The starting design was an antibody Fv that sat against a bacterial HicB family protein, mainly through its heavy-chain loops.

Target sequence: MTYKGYTGRVEFDDEAMTFHGEVIGIRDVVTFQGKTVNELEKAFHDSVDDYLDMCKSRGEEPEKPFSGSSW

Starting design: VH: QVQLVQSGGEVKKPGASVKVSCKASGYISDKDIISWVRQAPGQGLEWMGWIVMGFGVKNYEQKFQGRVTMTTDTSTGTAYMELRSLTSDDTAVYYCARDLYDSEIDYDFVAMDVWGQGTTVTVSS VL: DIQLTQSPDSLAVSLGERATINCKSSQSLLNSDLNENVLAWYQQKPGQPPKLLIYWASRRASGVPDRFSGSGSGTDFTLTISSLQAEDVAVYYCQQNLNKTYTFGGGTKVDIK

Modelled complex:
């Protein structure tokens, strides 16, 4: 899944009954989760937006994501 | 209104693999869930797993862990199911199905409302 | 794993009469977040894919005739065909997905008596 040039990698946790995701291709640890696919997508978008806001508030350039998707 | 169109029937030898395609005609979302279900001759329905079209996240039935791979191509709206190390017990009709989304309460994984026509896989020596 | 047991395995019903199919789950199918029992019913005619009839125990899918109704909660569920038609000759399956891991019942064949 992609948003604003960032890629999320997602797994389903069958014990917790939740989707878990991580933004890949950046050094910062940016994670997100949801119980539905819609919640997961919203959480992914929110987590990317929060990362970008954090970079702006620190006066830092956001890391550019890797070319291509998951490994 | 979406329709699911599956690839044609196949005859395989034991130990081979089969890859079945399932193409959506009409609109399909990256958030849509595709399940794979099989039915051996004269037998009931057996769920194999699901995959989310655009997210690549999947859940396989434990019986098929290690033998099945489900993938998608979002540019063509196509889901794929590959079953490896075939035996005669894998002779079946293989269906893909889209899961119903209840838009009133914004909830997924409701039930399988749109089904492909089925793909017959015969495994014989 | 959640097991579904259907009964009877087959039944024959006269045209216009009521057909009753039971599905029993090894554990409760109530999703407490939804307050719904996550059980579905499917109809399958020979040579055709399954067709969704009922979801969440009692909700009719779009285009399904009113003679089909679902009831029950927890572990015990029923599909009722109030007035059997010739086109209702099929195998009927219940299905659960409480944990996003799906299970089907063994099926019930309905024939005309």
């Amino acid at each position: 899944m992609t948003y604003k040039g960032y890629t999320g990698r997602v797994e389903f946790d069958d014990e917790a009954m939740t989707f878990h995701g991580e933004v890949i291709g950046i050094r910062d640890v940016v994670t997100f989760q949801g119980k539905t696919v819609n919640e997961l997508e919203k959480a992914f978008h929110d987590s990317v937006d929060d990362y970008l806001d954090m970079c702006k508030s620190r006066g830092e350039e956001p890391e550019k994501p890797f070319s291509g998707s998951s490994w | 209104q979406v329709q699911l169109v599956q690839s044609g029937g196949e005859v395989k030898k034991p130990g081979a693999s089969v890859k079945v395609s399932c193409k959506a005609s009409g609109y399909i979302s990256d958030k849509d869930i595709i399940s794979w279900v099989r039915q051996a001759p004269g037998q009931g329905l057996e769920w194999m797993g699901w995959i989310v079209m655009g997210f690549g996240v999947k859940n396989y039935e434990q019986k098929f862990q290690g033998r099945v791979t489900m993938t998608t191509d979002t540019s063509t709206g196509t889901a794929y199911m590959e079953l490896r190390s075939l035996t005669s017990d894998d002779t079946a009709v293989y269906y893909c199905a889209r899961d119903l989304y209840d838009s009133e309460i914004d909830y997924d994984f409701v039930a399988m409302d749109v089904w492909g026509q089925g793909t017959t896989v015969t495994v014989s020596s | 794993d959640i097991q579904l047991t259907q009964s009877p395995d087959s039944l024959a019903v006269s045209l216009g009469e009521r057909a009753t199919i039971n599905c029993k789950s090894s554990q409760s199918l109530l999703n407490s977040d939804l307050n719904e029992n996550v059980l579905a019913w499917y109809q399958q005619k020979p040579g055709q894919p399954p067709k969704l009839l009922i979801y969440w125990a009692s909700r009719r899918a779009s285009g399904v005739p009113d003679r089909f109704s679902g009831s029950g909660s927890g572990t015990d569920f029923t599909l009722t065909i109030s007035s059997l038609q010739a086109e209702d000759v099929a195998v009927y399956y219940c299905q659960q997905n409480l944990n996003k891991t799906y299970t089907f019942g063994g099926g019930t064949k309905v024939d005309i008596k």

Heavy-chain W50, V52, F55 and V57 in CDR-H2 covered a largely hydrophobic surface running from target strand residues V10, F12 and F19 to helix residues V37 and L40. CDR-H1 and CDR-H3 met the start of that helix, while the light chain reached target F12, M17 and K35. Numbering is sequential along each chain, not an antibody scheme. All structures and changes in binding were computed, and none was checked by experiment. Each variant was made from, and compared with, the best design so far.

Heavy-chain D108->Y in CDR-H3 was predicted to impair binding. The aspartate had rested against target T36 and V37 and hydrogen-bonded to the V37 backbone. Tyrosine still touched V37 but lost the bond, and the antibody shifted. A small acceptor probably suited this helix end better than a bulky ring.

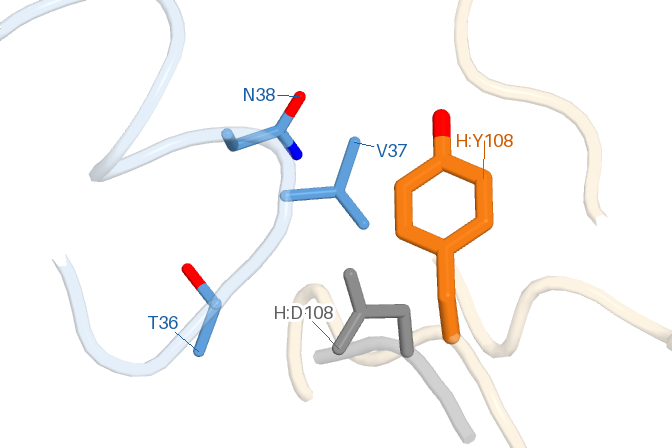
Heavy-chain D108->Y, with the old side chain gray, the new one orange, and target T36, V37 and N38 blue. In every panel, a dashed line is a polar contact in that particular model; the description keeps to bonds found in a majority of the models.

Heavy-chain V52->T in CDR-H2 scored far below the starting design. Valine had contacted target V37, and with threonine the complex could not be modelled reliably. The side chains are similar in shape, which suggested that a hydroxyl was unwelcome in this nonpolar spot.

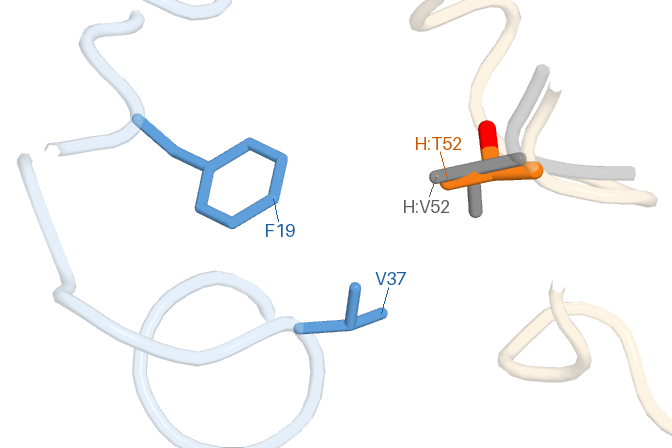
Heavy-chain V52->T with target F19 and V37.

Heavy-chain N59->M in CDR-H2 was predicted to improve binding and was carried forward. Methionine kept the contact with target F12 and extended to D14, its longer, nonpolar chain plausibly covering the aromatic ring better. Meanwhile, heavy-chain D106 moved its hydrogen bond from target N38 to T36, close to the like-charged E39.

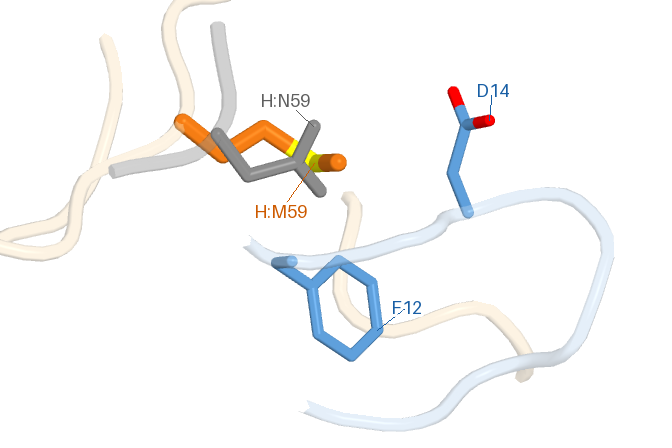
Heavy-chain N59->M with target F12 and D14.

Heavy-chain G54->F + Y101->F, in CDR-H2 and CDR-H3, was predicted to bind worse. The new rings settled against target M1 and N38 respectively, which the old residues had by then only grazed. However, heavy-chain D106 lost its hold on target T36, perhaps outweighing those gains. Neither replacement could be blamed alone.

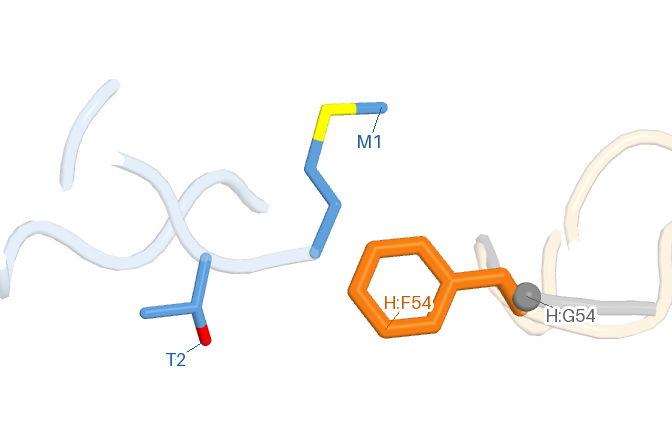
Heavy-chain G54->F with target M1 and T2.

Heavy-chain Y107->D + light-chain N99->T, in CDR-H3 and CDR-L3, was expected to reduce affinity. The heavy-chain position remained marginal to target T36, while threonine gave up most of the asparagine's contact with target M17. Heavy-chain I33 and D106 also came away from target V37 and T36, so the cost may have been spread across the interface.

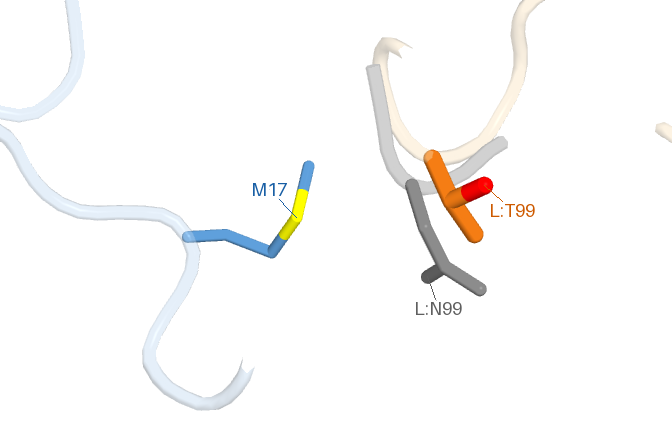
Light-chain N99->T with target M17.

Heavy-chain K31->L in CDR-H1 was expected to enhance affinity and was kept. Leucine lay against target V37, N38 and E41 as lysine had, without the hydrogen bond to N38 or the salt bridge to E41. Heavy-chain D30 now reached target M1, and heavy-chain F55 reached target V10 and F44. Better nonpolar packing apparently repaid the loss of polar bonds, which must compete with water.

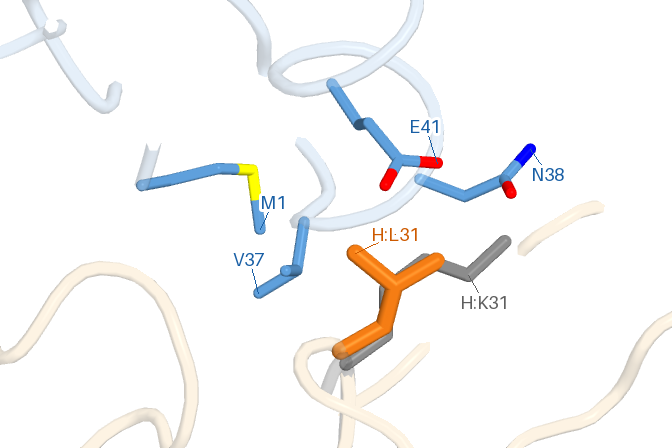
Heavy-chain K31->L with target M1, V37, N38 and E41.

Heavy-chain F109->M + light-chain K100->W, in CDR-H3 and CDR-L3, scored above the best design so far, and both replacements were retained. Methionine let go of target F19, while tryptophan took it up in addition to the lysine's partners, target F12 and M17. Heavy-chain Y101 also regained its hydrogen bond to target N38. The broad indole seemed well matched to the hydrophobic patch, though this variant did not separate the two effects.

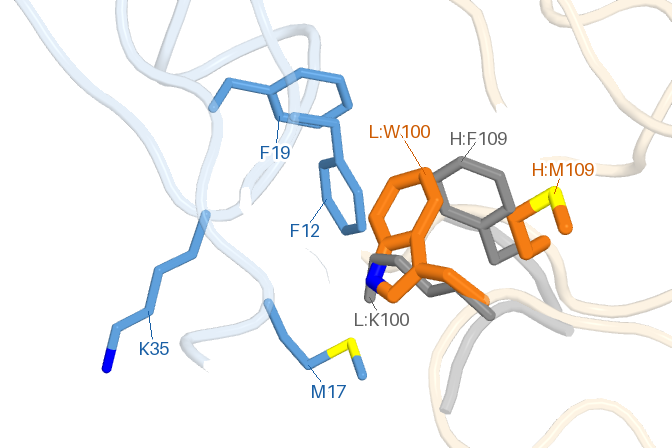
Heavy-chain F109->M + light-chain K100->W with target F12, M17, F19 and K35.

Light-chain W100->D was far less likely to bind, by the model. Tryptophan had covered target F12, M17 and F19, and with aspartate no dependable placement emerged. A short, charged side chain was presumably a poor partner for those greasy residues.

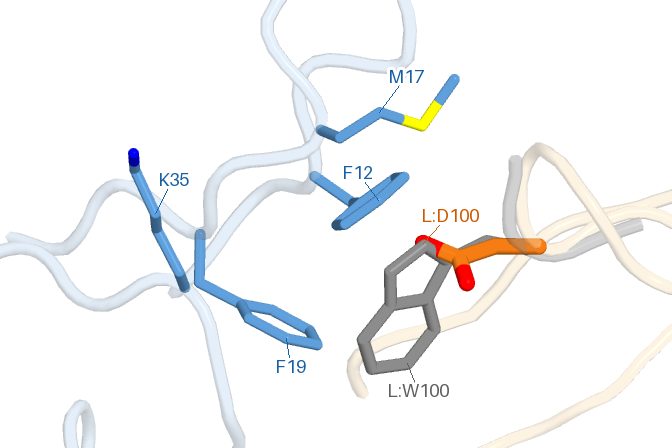
Light-chain W100->D, laid onto the earlier design's pose, with target F12, M17, F19 and K35.

Heavy-chain F55->Y in CDR-H2 was predicted to bind worse. Phenylalanine had nestled among target M1, V10, L40, E41 and F44. Tyrosine touched M1 and V37 and hydrogen-bonded to E41, but left V10, L40 and F44, and the backbone hydrogen bond between heavy-chain G54 and target M1 disappeared. The hydroxyl probably kept the ring from seating fully in the pocket.

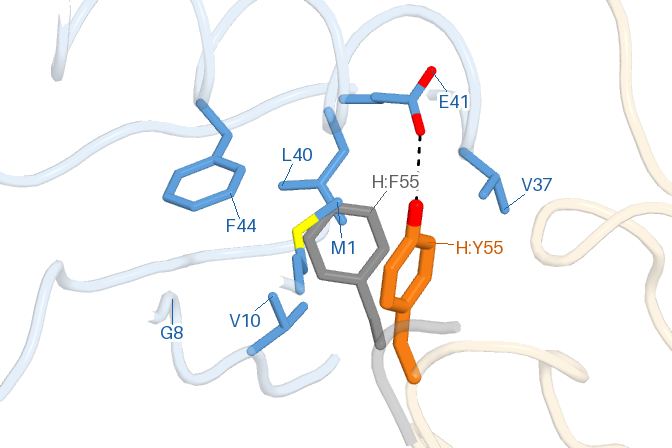
Heavy-chain F55->Y with target M1, V10, V37, L40, E41 and F44.

Light-chain W100->G was expected to reduce affinity sharply. Glycine left target F12 and F19 and only brushed M17, with which neighbouring light-chain N99 also lost contact. Since glycine adds no charge, this suggested that the tryptophan's packing mattered in itself.

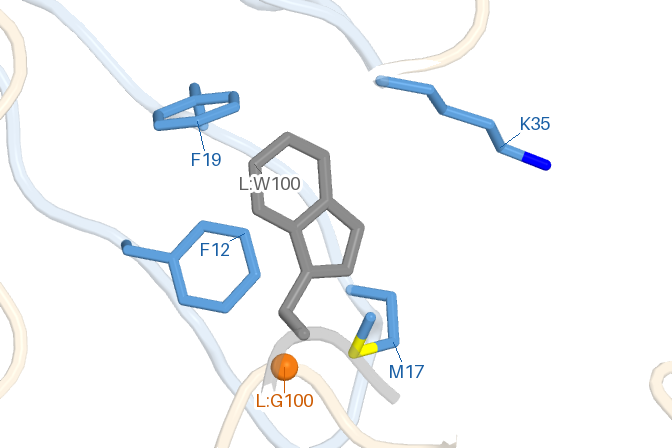
Light-chain W100->G with target F12, M17, F19 and K35.

Heavy-chain D106->Y in CDR-H3 scored far below the best design so far. It removed a negative charge near target E39, but also the hydrogen bond and close contact with T36, and the ring merely skimmed T36 and N38. A salt bridge gained between light-chain D33 and target K35 did not compensate. The aspartate's bond appeared to be worth more than its repulsion cost.

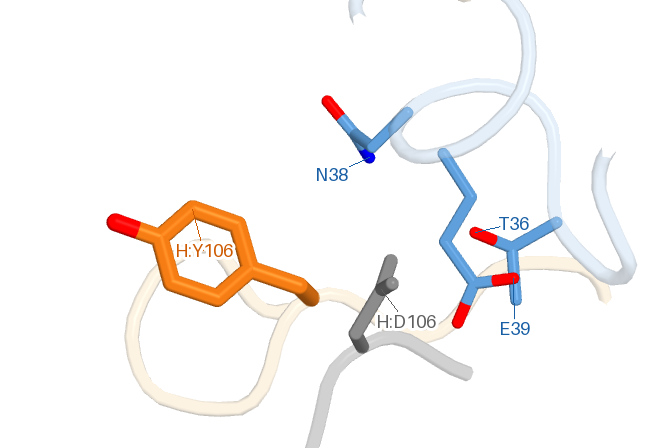
Heavy-chain D106->Y with target T36, N38 and E39.

Heavy-chain Y101->H was predicted to leave binding about the same and was not adopted. Histidine preserved the hydrogen bond to target N38 but not the tyrosine's packing there, while heavy-chain D106 picked up both kinds of contact with N38. Another polar ring seemed able to do a similar job.

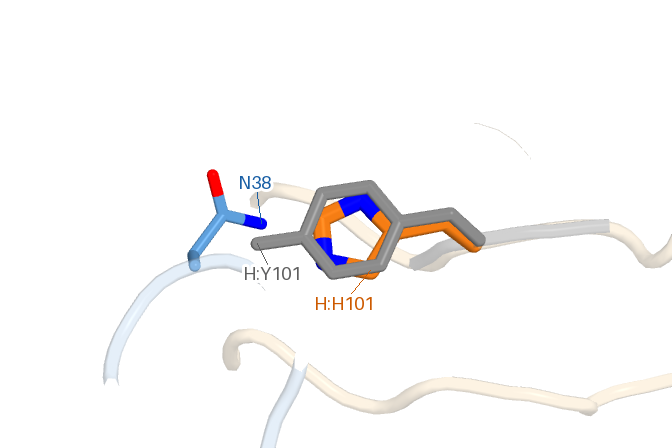
Heavy-chain Y101->H with target N38.

Heavy-chain F55->Y + Y101->E was predicted to impair binding severely. Tyrosine again missed target V10 and F44, and the backbone bond to target M1 was again lost. Glutamate made no lasting contact in place of the bond to target N38. The drop was larger than for heavy-chain F55->Y alone, pointing to an added cost from glutamate, perhaps because the target helix was already acidic.

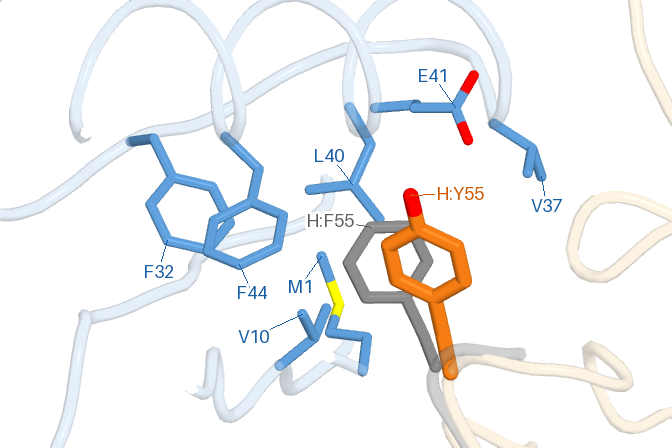
Heavy-chain F55->Y with target M1, V10, L40, E41 and F44.

With heavy-chain V57->L in CDR-H2, the design was much less likely to bind, by the model. Valine had fitted against target V10, E11, F12 and F19, whereas the leucine variant had no well-defined position on the target. Both are hydrophobic, so the likely problem was fitting a longer, differently branched side chain against the strands.

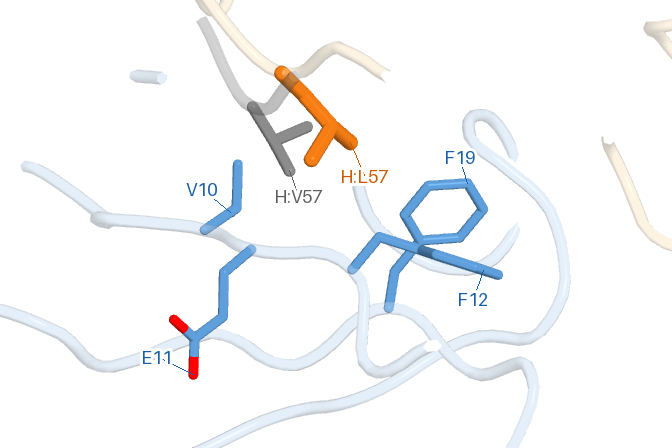
Heavy-chain V57->L with target V10, E11, F12 and F19.

Heavy-chain A111->Y + light-chain W100->D was predicted to bind far worse. The alanine, in CDR-H3, had made no consistent contact, while the tryptophan had spanned target F12, M17 and F19. The resulting complex was too uncertain to interpret. The aspartate alone had done the same, so little could be learned about the tyrosine.

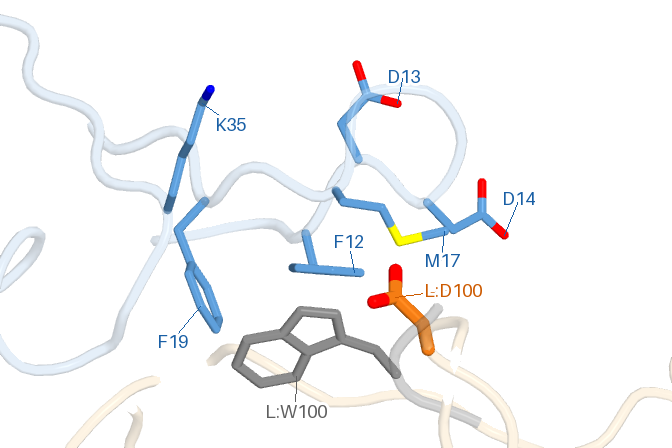
Light-chain W100->D, laid onto the earlier design's pose, with target F12, D13, D14, M17 and F19.

Heavy-chain K58->T + light-chain V38->A, in CDR-H2 and CDR-L1, was predicted to bind better, and both replacements were kept. Neither old residue had engaged the target steadily. Threonine only grazed target F12, alanine stayed out of contact, and heavy-chain Y101 lost its packing against target N38. The contacts did not explain this gain.

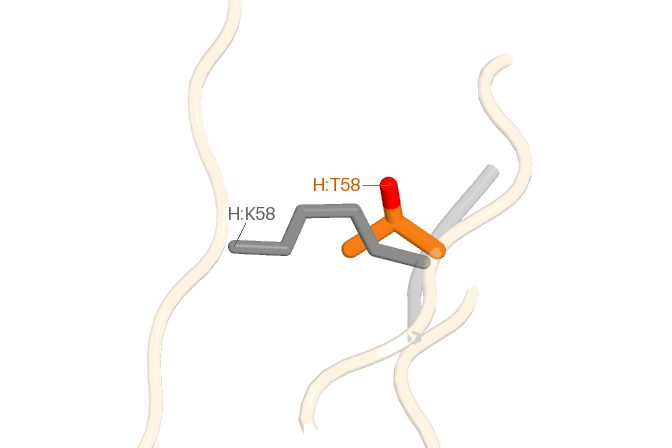
Heavy-chain K58->T, with no target residue near enough to draw.

Heavy-chain L31->E + Y101->R scored below the best design so far. Glutamate kept the leucine's contacts with target V37 and E41 but set a negative charge beside E41, and arginine lost the hydrogen bond to target N38. Either change could have accounted for the decline.

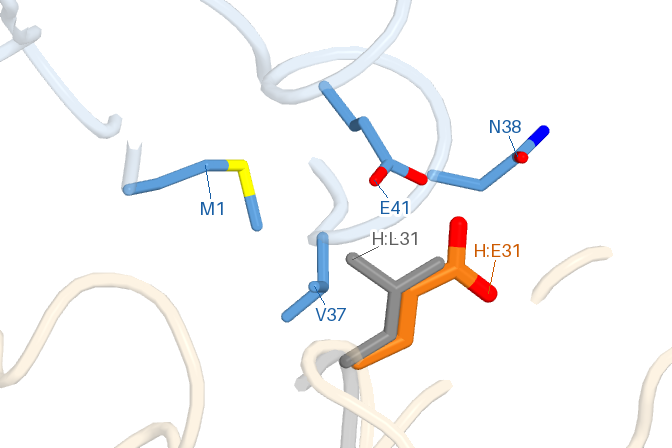
Heavy-chain L31->E with target M1, V37, N38 and E41.

The best design overall carried heavy-chain K31->L + K58->T + N59->M + F109->M and light-chain V38->A + K100->W. It was predicted to bind far better than the starting design, and its interface was modelled with confidence.

Final design: VH: QVQLVQSGGEVKKPGASVKVSCKASGYISDLDIISWVRQAPGQGLEWMGWIVMGFGVTMYEQKFQGRVTMTTDTSTGTAYMELRSLTSDDTAVYYCARDLYDSEIDYDMVAMDVWGQGTTVTVSS VL: DIQLTQSPDSLAVSLGERATINCKSSQSLLNSDLNENALAWYQQKPGQPPKLLIYWASRRASGVPDRFSGSGSGTDFTLTISSLQAEDVAVYYCQQNLNWTYTFGGGTKVDIK

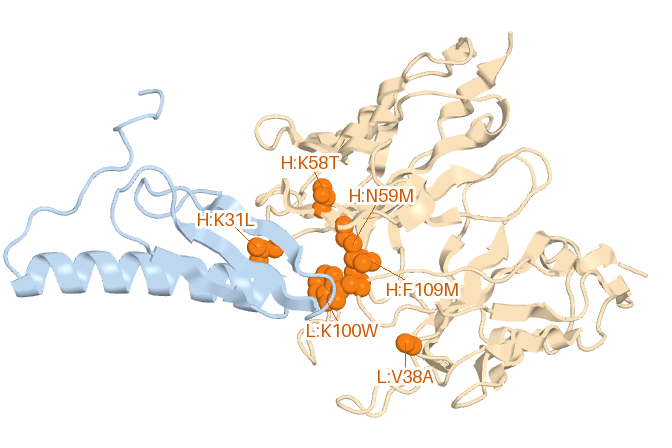
The whole final complex, with the target pale blue, the binder pale orange, and side chains that differ from the start as orange spheres.

The predictions favored closely fitted nonpolar side chains over the target's strands and adjoining helix. Around target F12, M17 and F19, that meant a large aromatic at light-chain 100, supported by heavy-chain W50 and M59. It also meant phenylalanine at heavy-chain 55 in the pocket lined by target V10, L40 and F44, compact valines at heavy-chain 52 and 57, and leucine at heavy-chain 31 against target V37 and E41. At the start of the helix they favored hydrogen bonds, from aspartates at heavy-chain 106 and 108 to target T36 and the V37 backbone, and from tyrosine or histidine at heavy-chain 101 to target N38.

The predictions disfavored hydroxyls at heavy-chain 52 and 55, extra length at heavy-chain 57, tyrosine in place of either aspartate, and a tiny or acidic residue at light-chain 100. New acidic side chains facing the target helix also looked unfavorable, although that evidence came only from paired replacements.